Interviewer: The target is a DUF3052 domain-containing protein, with this sequence: MSQKSAVKPLDFKDGQIVQEFLWDQDVDEALREAVAEQTGNELVDEDYADLVDGAIIWWREDDGEVDDLTDCLVDATQNFAGPGVVWVITPKSALPGHVSPFTIESAAQVAGLHATSSVVVAPDWAGIRVQTRDRA

The starting binder is a nanobody: EVQLVESGGGLVQPGGSLTLSCAASGSILRIPVTAWYRQAPGKKRELVAGINRRGNTSYMDSVKGRFTISRDNAKNSVYLQMNSLRAEDTAVYYCAALVYDGERSFYWGQGTLVTVSS

Backbone model:
């Protein structure tokens, strides 16, 4: 029996602005609160038009096809102020709405991004970490 | 393939002004997002100002009202006008741009030193 108390901390940093895509009532509120605590800022929604440092995308099978996720990844990264990460968060493999890591990695590759890890991030959610290239 | 070259740094007295320039060259068609970062000795590199494809700007709190970022798309150049300079603005300033070169990559310039000193 797991006694884990919290969601996995995502790798955002103090002071960062993180944009959230595809929020719905099924999201894990503790994960959202953990991101806000790490950054010191509330998540900004899809209408936010200024520069951001990172993003999270809630993605379920009925949110679209691989091309729609690719488009969302482009939208999420177009206003990055510097190298940054997107966490694509999908229901775990045994749950309704799960999207395979292969599909998410394929969308990331088409968007010109790199998937670097896949982990359980909340009780019902898996996260795939996707990043821009840093040429520094 | 893509090169960013900063210029305009130097020694200036407190209260003075400088204009930094960042020129992009290479096989790019447009600069989609450009930002200025700075790094003081012993400190982490920090975002100072940015301008996105639509022209929306953002600034760190300590420079609001003193610094202005702007872009000239015809010259593939981005500028940082720095007014009312303070000692704490002393740093190496870097420009960064998001470029699609087969992947979404951030390119960085080599940096230009700004020293604010009596």
């Amino acid at each position: 029996m797991s006694q884990k108390s919290a969601v996995k901390p995502l790798d955002f940093k103090d002071g960062q602005i993180v944009q959230e895509f595809l929020w719905d009532q099924d999201v894990d509120e503790a994960l959202r609160e953990a991101v806000a605590e790490q950054t010191g800022n509330e998540l900004v929604d899809e209408d936010y038009a200024d520069l951001v440092d990172g993003a999270i995308i809630w993605w379920r099978e009925d949110d679209g096809e691989v091309d729609d996720l690719t488009d969302c990844l482009v939208d999420a990264t177009q206003n990055f102020a510097g190298p940054g990460v997107v966490w694509v968060i999908t229901p775990k493999s045994a749950l309704p709405g799960h999207v395979s890591p292969f599909t998410i990695e394929s969308a990331a590759q088409v968007a010109g991004l790199h998937a670097t890890s896949s982990v359980v991030v909340a009780p019902d959610w898996a996260g795939i970490r996707v990043q821009t290239r840093d040429r520094a | 393939e893509v090169q960013l070259v900063e210029s305009g740094g130097g020694l200036v007295q407190p209260g003075g002004s400088l204009t930094l320039s960042c020129a992009a060259s290479g096989s790019i068609l447009r600069i989609p997002v450009t930002a200025w970062y700075r790094q003081a000795p012993g400190k982490k590199r920090e975002l100072v100002a940015g301008i996105n494809r639509r022209g929306n700007t953002s600034y760190m709190d300590s420079v609001k009202g003193r610094f202005t970022i702007s872009r000239d798309n015809a010259k593939n150049s981005v500028y940082l006008q720095m007014n009312s300079l303070r000692a704490e603005d002393t740093a190496v300033y870097y420009c960064a741009a998001l470029v699609y070169d087969g992947e979404r990559s951030f390119y960085w310039g080599q940096g230009t030193l700004v020293t604010v000193s009596s």

Where do they meet?

Designer: Every structure and binding effect described here is a computational prediction, not a measurement. The site is mostly loops, around target residues A49 to L51, T77 to P83, A111 to L113 and T132 to A136. The nanobody's CDR3 runs alongside target R133 and R135, CDR2 reaches target A49 and N79, and the framework also touches the site. Numbering is sequential along each chain, with no antibody scheme.

Interviewer: Rate the binder replacement Y100M: helps, hurts, or neutral?

Designer: It hurts predicted binding a great deal. Y100, in CDR3, only grazes target A111 and G112, yet with methionine the binder has no reliable placement. Such light contacts don't explain the loss, though the ring may help shape the loop.

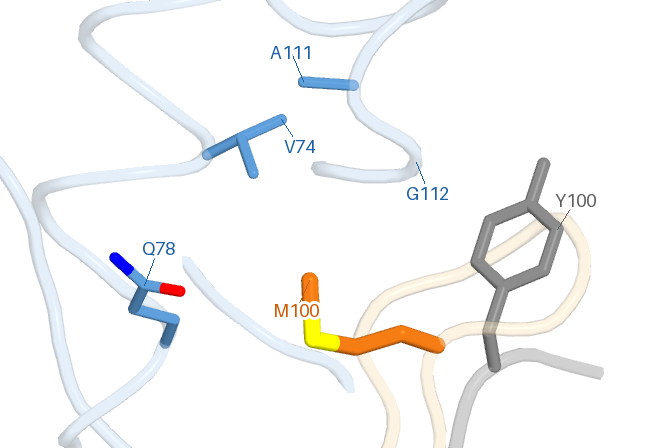
Y100M near target V74, Q78, A111 and G112, with the old side chain gray, the new one orange and target residues blue. The close-ups each come from a single predicted structure, whose polar contacts are dashed; the description keeps to bonds found in a majority of the models.

Interviewer: Does E103K confer improved recognition of the target?

Designer: No, predicted recognition is far worse than at the start. In CDR3, E103 forms salt bridges with target R133 and R135, hydrogen bonds to H114 and rests against G112 and R133. Lysine yields no convincing complex, probably because it puts a positive charge beside those arginines.

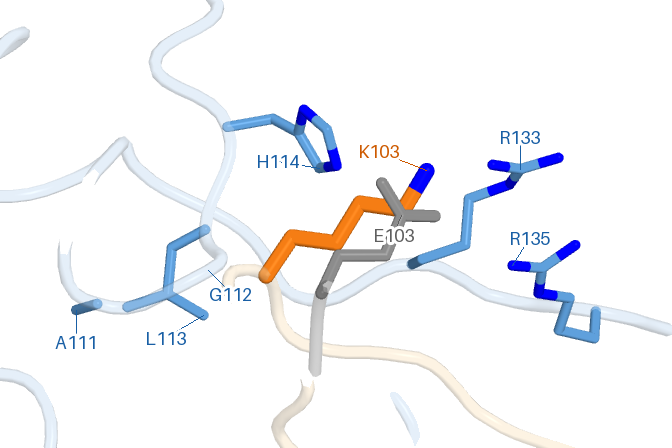
E103K overlaid on the starting pose, with target G112, H114, R133 and R135.

Interviewer: True or false: Y107D would cost the binder some of its binding.

Designer: True, and the predicted loss is large. Y107 of CDR3 lies against target R135 and hydrogen bonds to it. Aspartate could in principle pair with arginine, but the binding arrangement becomes uncertain, suggesting that a short acid cannot replace the ring's reach and surface.

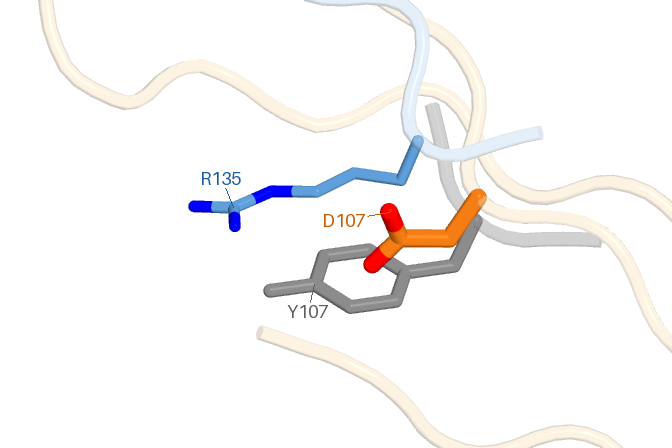
Y107D overlaid on the starting pose, beside target R135.

Interviewer: For the L98V variant, which way does binding move, if at all?

Designer: Steeply downward, in the prediction. L98 of CDR3 leans on target Q78, and with valine no dependable pose emerges. Valine is also hydrophobic, but it is shorter and branches nearer the backbone, so it may fail to reach.

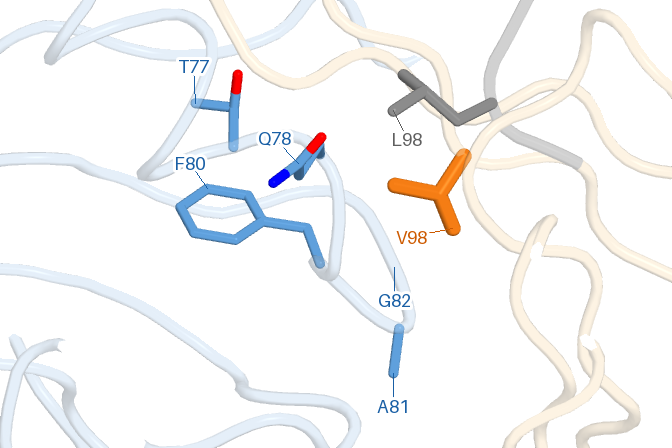
L98V overlaid on the starting pose, near target T77, Q78 and F80.

Interviewer: What happens when the binder carries R104I?

Designer: Predicted binding deteriorates sharply. R104, in CDR3, touches target V74 and L113, hydrogen bonds to the backbone of A111, and pairs its own backbone with those of G112 and R133. The isoleucine variant cannot be placed with confidence. A branched, nonpolar side chain may fit poorly where a long, flexible, charged one lies.

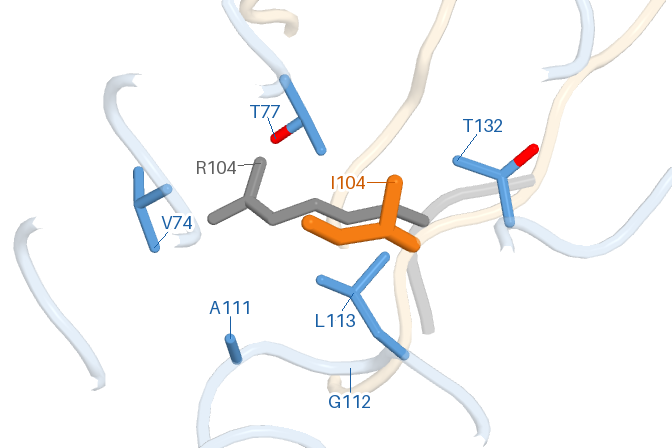
R104I among target V74, A111, G112 and L113.

Interviewer: Does Y107N weaken the interaction?

Designer: Yes, the modelled interaction is far weaker than at the start. Tyrosine's packing and hydrogen bond with target R135 give way to an unresolved complex. Since neutral asparagine fares like aspartate, the missing ring is a likelier cause than charge.

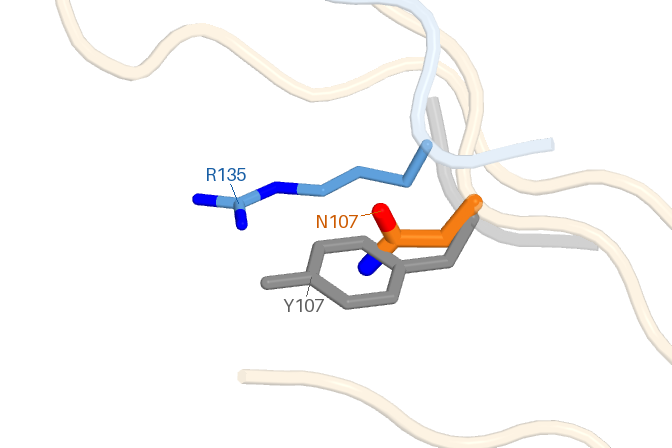
Y107N overlaid on the starting pose, beside target R135.

Interviewer: How would you rate P32N: helpful, harmful, or neutral?

Designer: Helpful: predicted binding improves, and this variant becomes the running best. P32, in CDR1, has no consistent contact with the target, whereas asparagine brushes target Q78. Meanwhile, binder S105 stops resting against target R133. So faint a new contact hardly explains the gain, and relief from proline's backbone constraint may contribute.

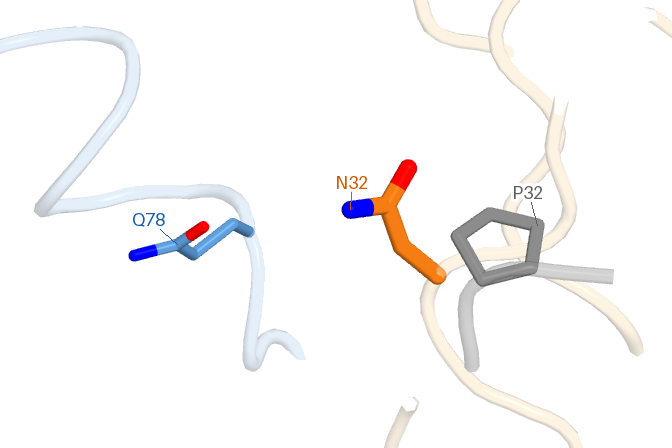
P32N beside target Q78.

Interviewer: With P32N kept, does N56L improve recognition?

Designer: No, computed recognition worsens greatly. In the running best, N56 of CDR2 hydrogen bonds to target D50 and the backbone of A49. Leucine is similar in size, but its side chain cannot make those bonds, which plausibly explains why no clear binding mode remains.

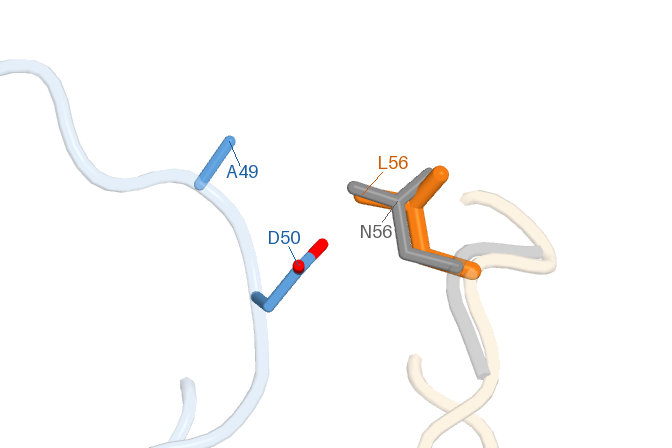
N56L overlaid on the earlier design's pose, with target A49 and D50.

Interviewer: True or false: R104E would cost the running best some binding.

Designer: False; it brings a large predicted gain, making P32N/R104E the running best. Glutamate keeps the backbone pairing with target G112 and R133 and the packing against L113. Arginine's contacts with target V74 and A111 disappear, as does the contact between binder F106 and target F80. A negative charge may suit the neighbourhood of target R133 and R135 better, but that is an inference, since the glutamate shows no salt bridge.

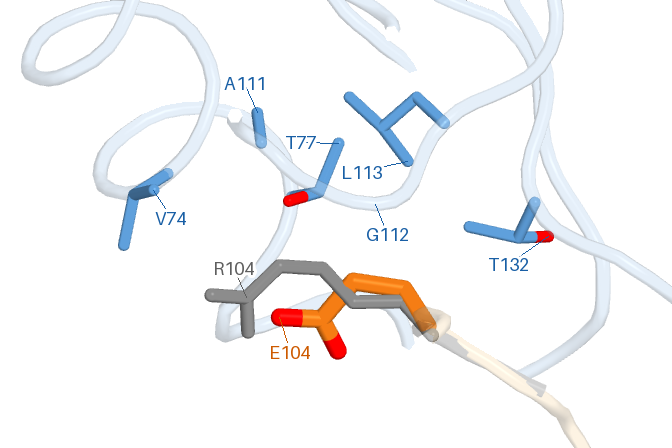
R104E among target V74, A111, G112 and L113.

Interviewer: Add D101E to that pair of replacements. What is the direction of any change?

Designer: Downward: expected binding deteriorates badly, with no trustworthy pose. D101 of CDR3 forms a salt bridge with target R135 in the starting design, but has no lasting target contact in the running best. The contacts therefore don't explain this result. Perhaps the longer side chain disturbs the loop.

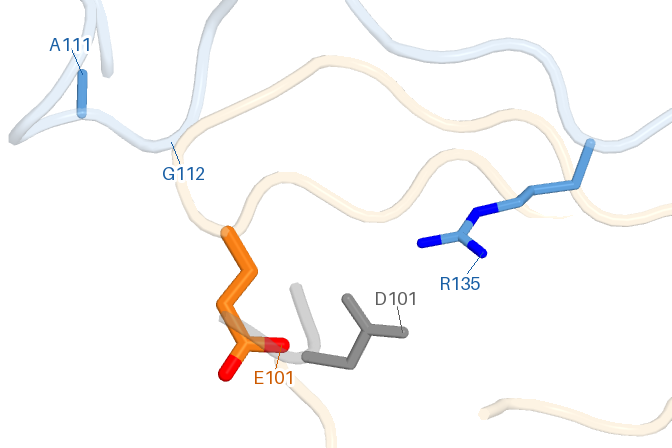
D101E overlaid on the earlier design's pose, near target A111, G112 and R135.

Interviewer: What happens to binding with F106R?

Designer: It is predicted to fall far below the running best. F106 of CDR3 sets its ring against target A81, G82 and P83, while its backbone pairs with those of R133 and R135. Arginine leaves the binder's position in doubt, probably because a flexible, charged side chain suits that largely nonpolar patch poorly.

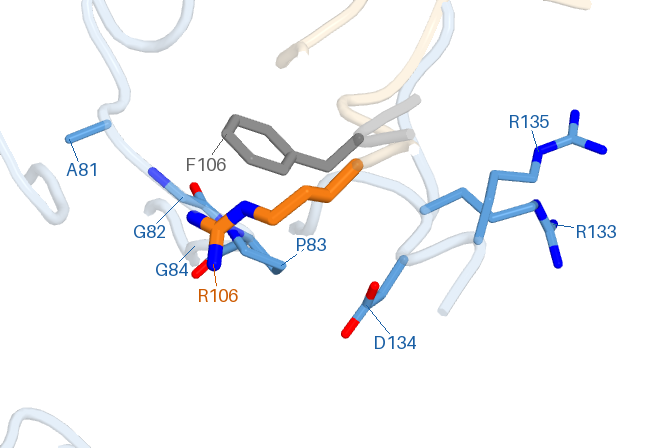
F106R overlaid on the earlier design's pose, with target A81, G82, P83, R133 and R135.

Interviewer: Does F106Y weaken the interaction?

Designer: Yes, severely, according to the prediction. Tyrosine retains the ring that meets target A81 to P83, yet gives no well-defined complex. Its added hydroxyl may lack room or a hydrogen bond partner. Together with the arginine result, this suggests a snug site that disfavors polar groups.

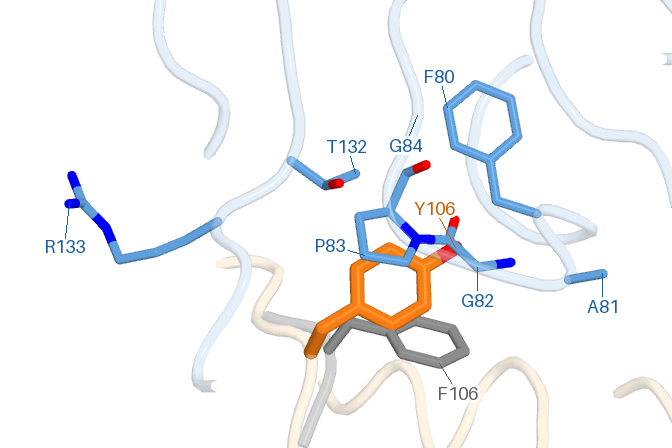
F106Y overlaid on the earlier design's pose, with target F80, A81, G82, P83 and T132.

Interviewer: Rate N32G: helps, hurts, or neutral?

Designer: It hurts computed binding heavily. In the running best, binder N32 sits against target Q78. Glycine has no side chain to offer there, and the complex becomes uncertain. It also frees the backbone more than asparagine does, so flexibility alone seems unlikely to explain asparagine's advantage over proline.

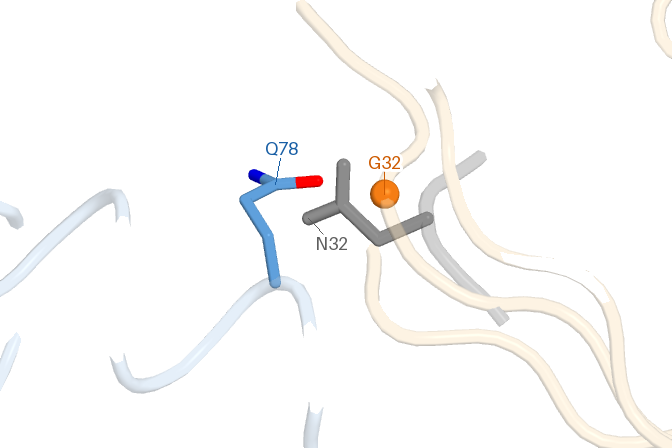
N32G beside target Q78.

Interviewer: Does E104N confer better recognition?

Designer: No, predicted recognition is much worse. Asparagine hydrogen bonds to target T77, and binder F106 regains its contact with target F80. However, position 104 loses its backbone pairing with target G112 and R133 and its packing against L113. Across arginine, isoleucine, glutamate and asparagine, a longer side chain, unbranched near the backbone, seems to support that pairing, with negative charge preferred.

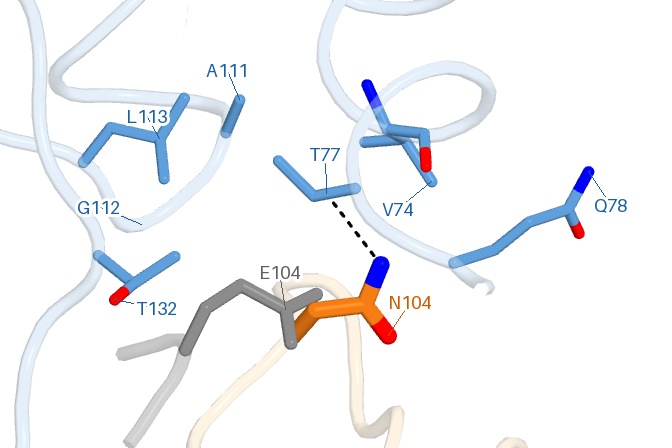
E104N among target T77, Q78, G112 and L113.

Interviewer: True or false: S105G would cost some binding.

Designer: True, much of the predicted binding is lost. S105 of CDR3 hydrogen bonds to target R135 and nestles against it, whereas glycine merely skims target R133. Removing the hydroxyl probably costs that bond, and glycine may also loosen the stretch between binder E104 and F106, whose backbones both pair with the target.

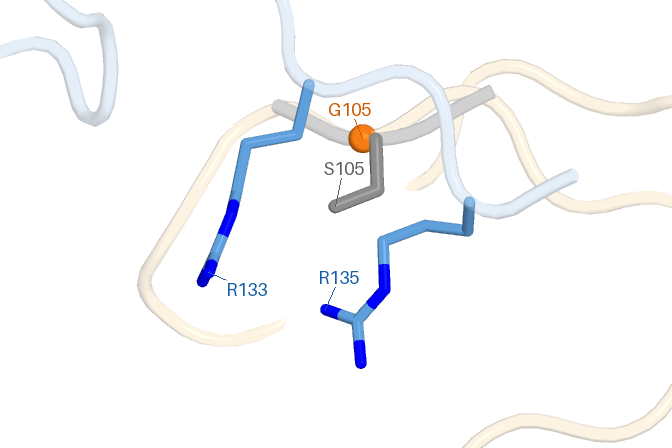
S105G beside target R133 and R135.

Interviewer: Which design ranks highest overall?

Designer: P32N/R104E, which has a confidently modelled interface and far better predicted binding than the start. Its sequence is: EVQLVESGGGLVQPGGSLTLSCAASGSILRINVTAWYRQAPGKKRELVAGINRRGNTSYMDSVKGRFTISRDNAKNSVYLQMNSLRAEDTAVYYCAALVYDGEESFYWGQGTLVTVSS

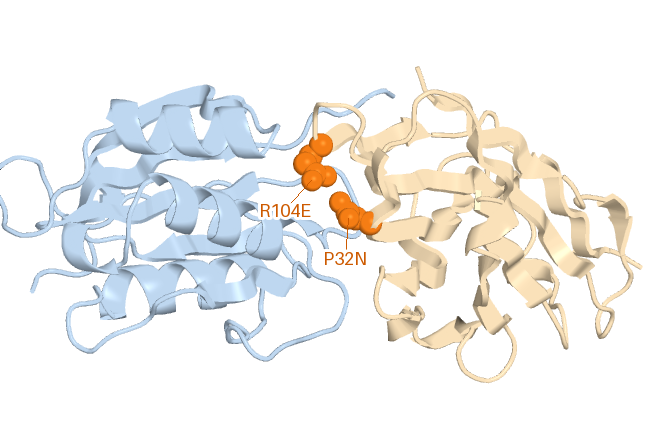
The whole final complex, with the target pale blue, the binder pale orange and the P32N/R104E side chains as orange spheres.

Interviewer: So what does this target want from a binder?

Designer: The predictions favor a CDR3 that pairs its backbone with target G112, R133 and R135 and brings negative charge near those arginines. On the binder, that means glutamates at 103 and 104, serine at 105, phenylalanine at 106 against target A81 to P83, and tyrosine at 107 against target R135.

Elsewhere they favor binder L98 and N32 against target Q78, and a hydrogen bonding asparagine at 56 facing target A49 and D50. Binder Y100 and D101 are worth keeping despite their sparse contacts. Binder V33, Y37, N52, S58 and W108 also line the modelled interface, though no variant tests them.

The predictions argue against positive charge at 103, 104 or 106, shorter side chains at 98 and 107, isoleucine or asparagine at 104, leucine at 56, and glycine at 32 or 105. Even conservative replacements need caution here, since L98V, D101E and F106Y each carry a large predicted cost.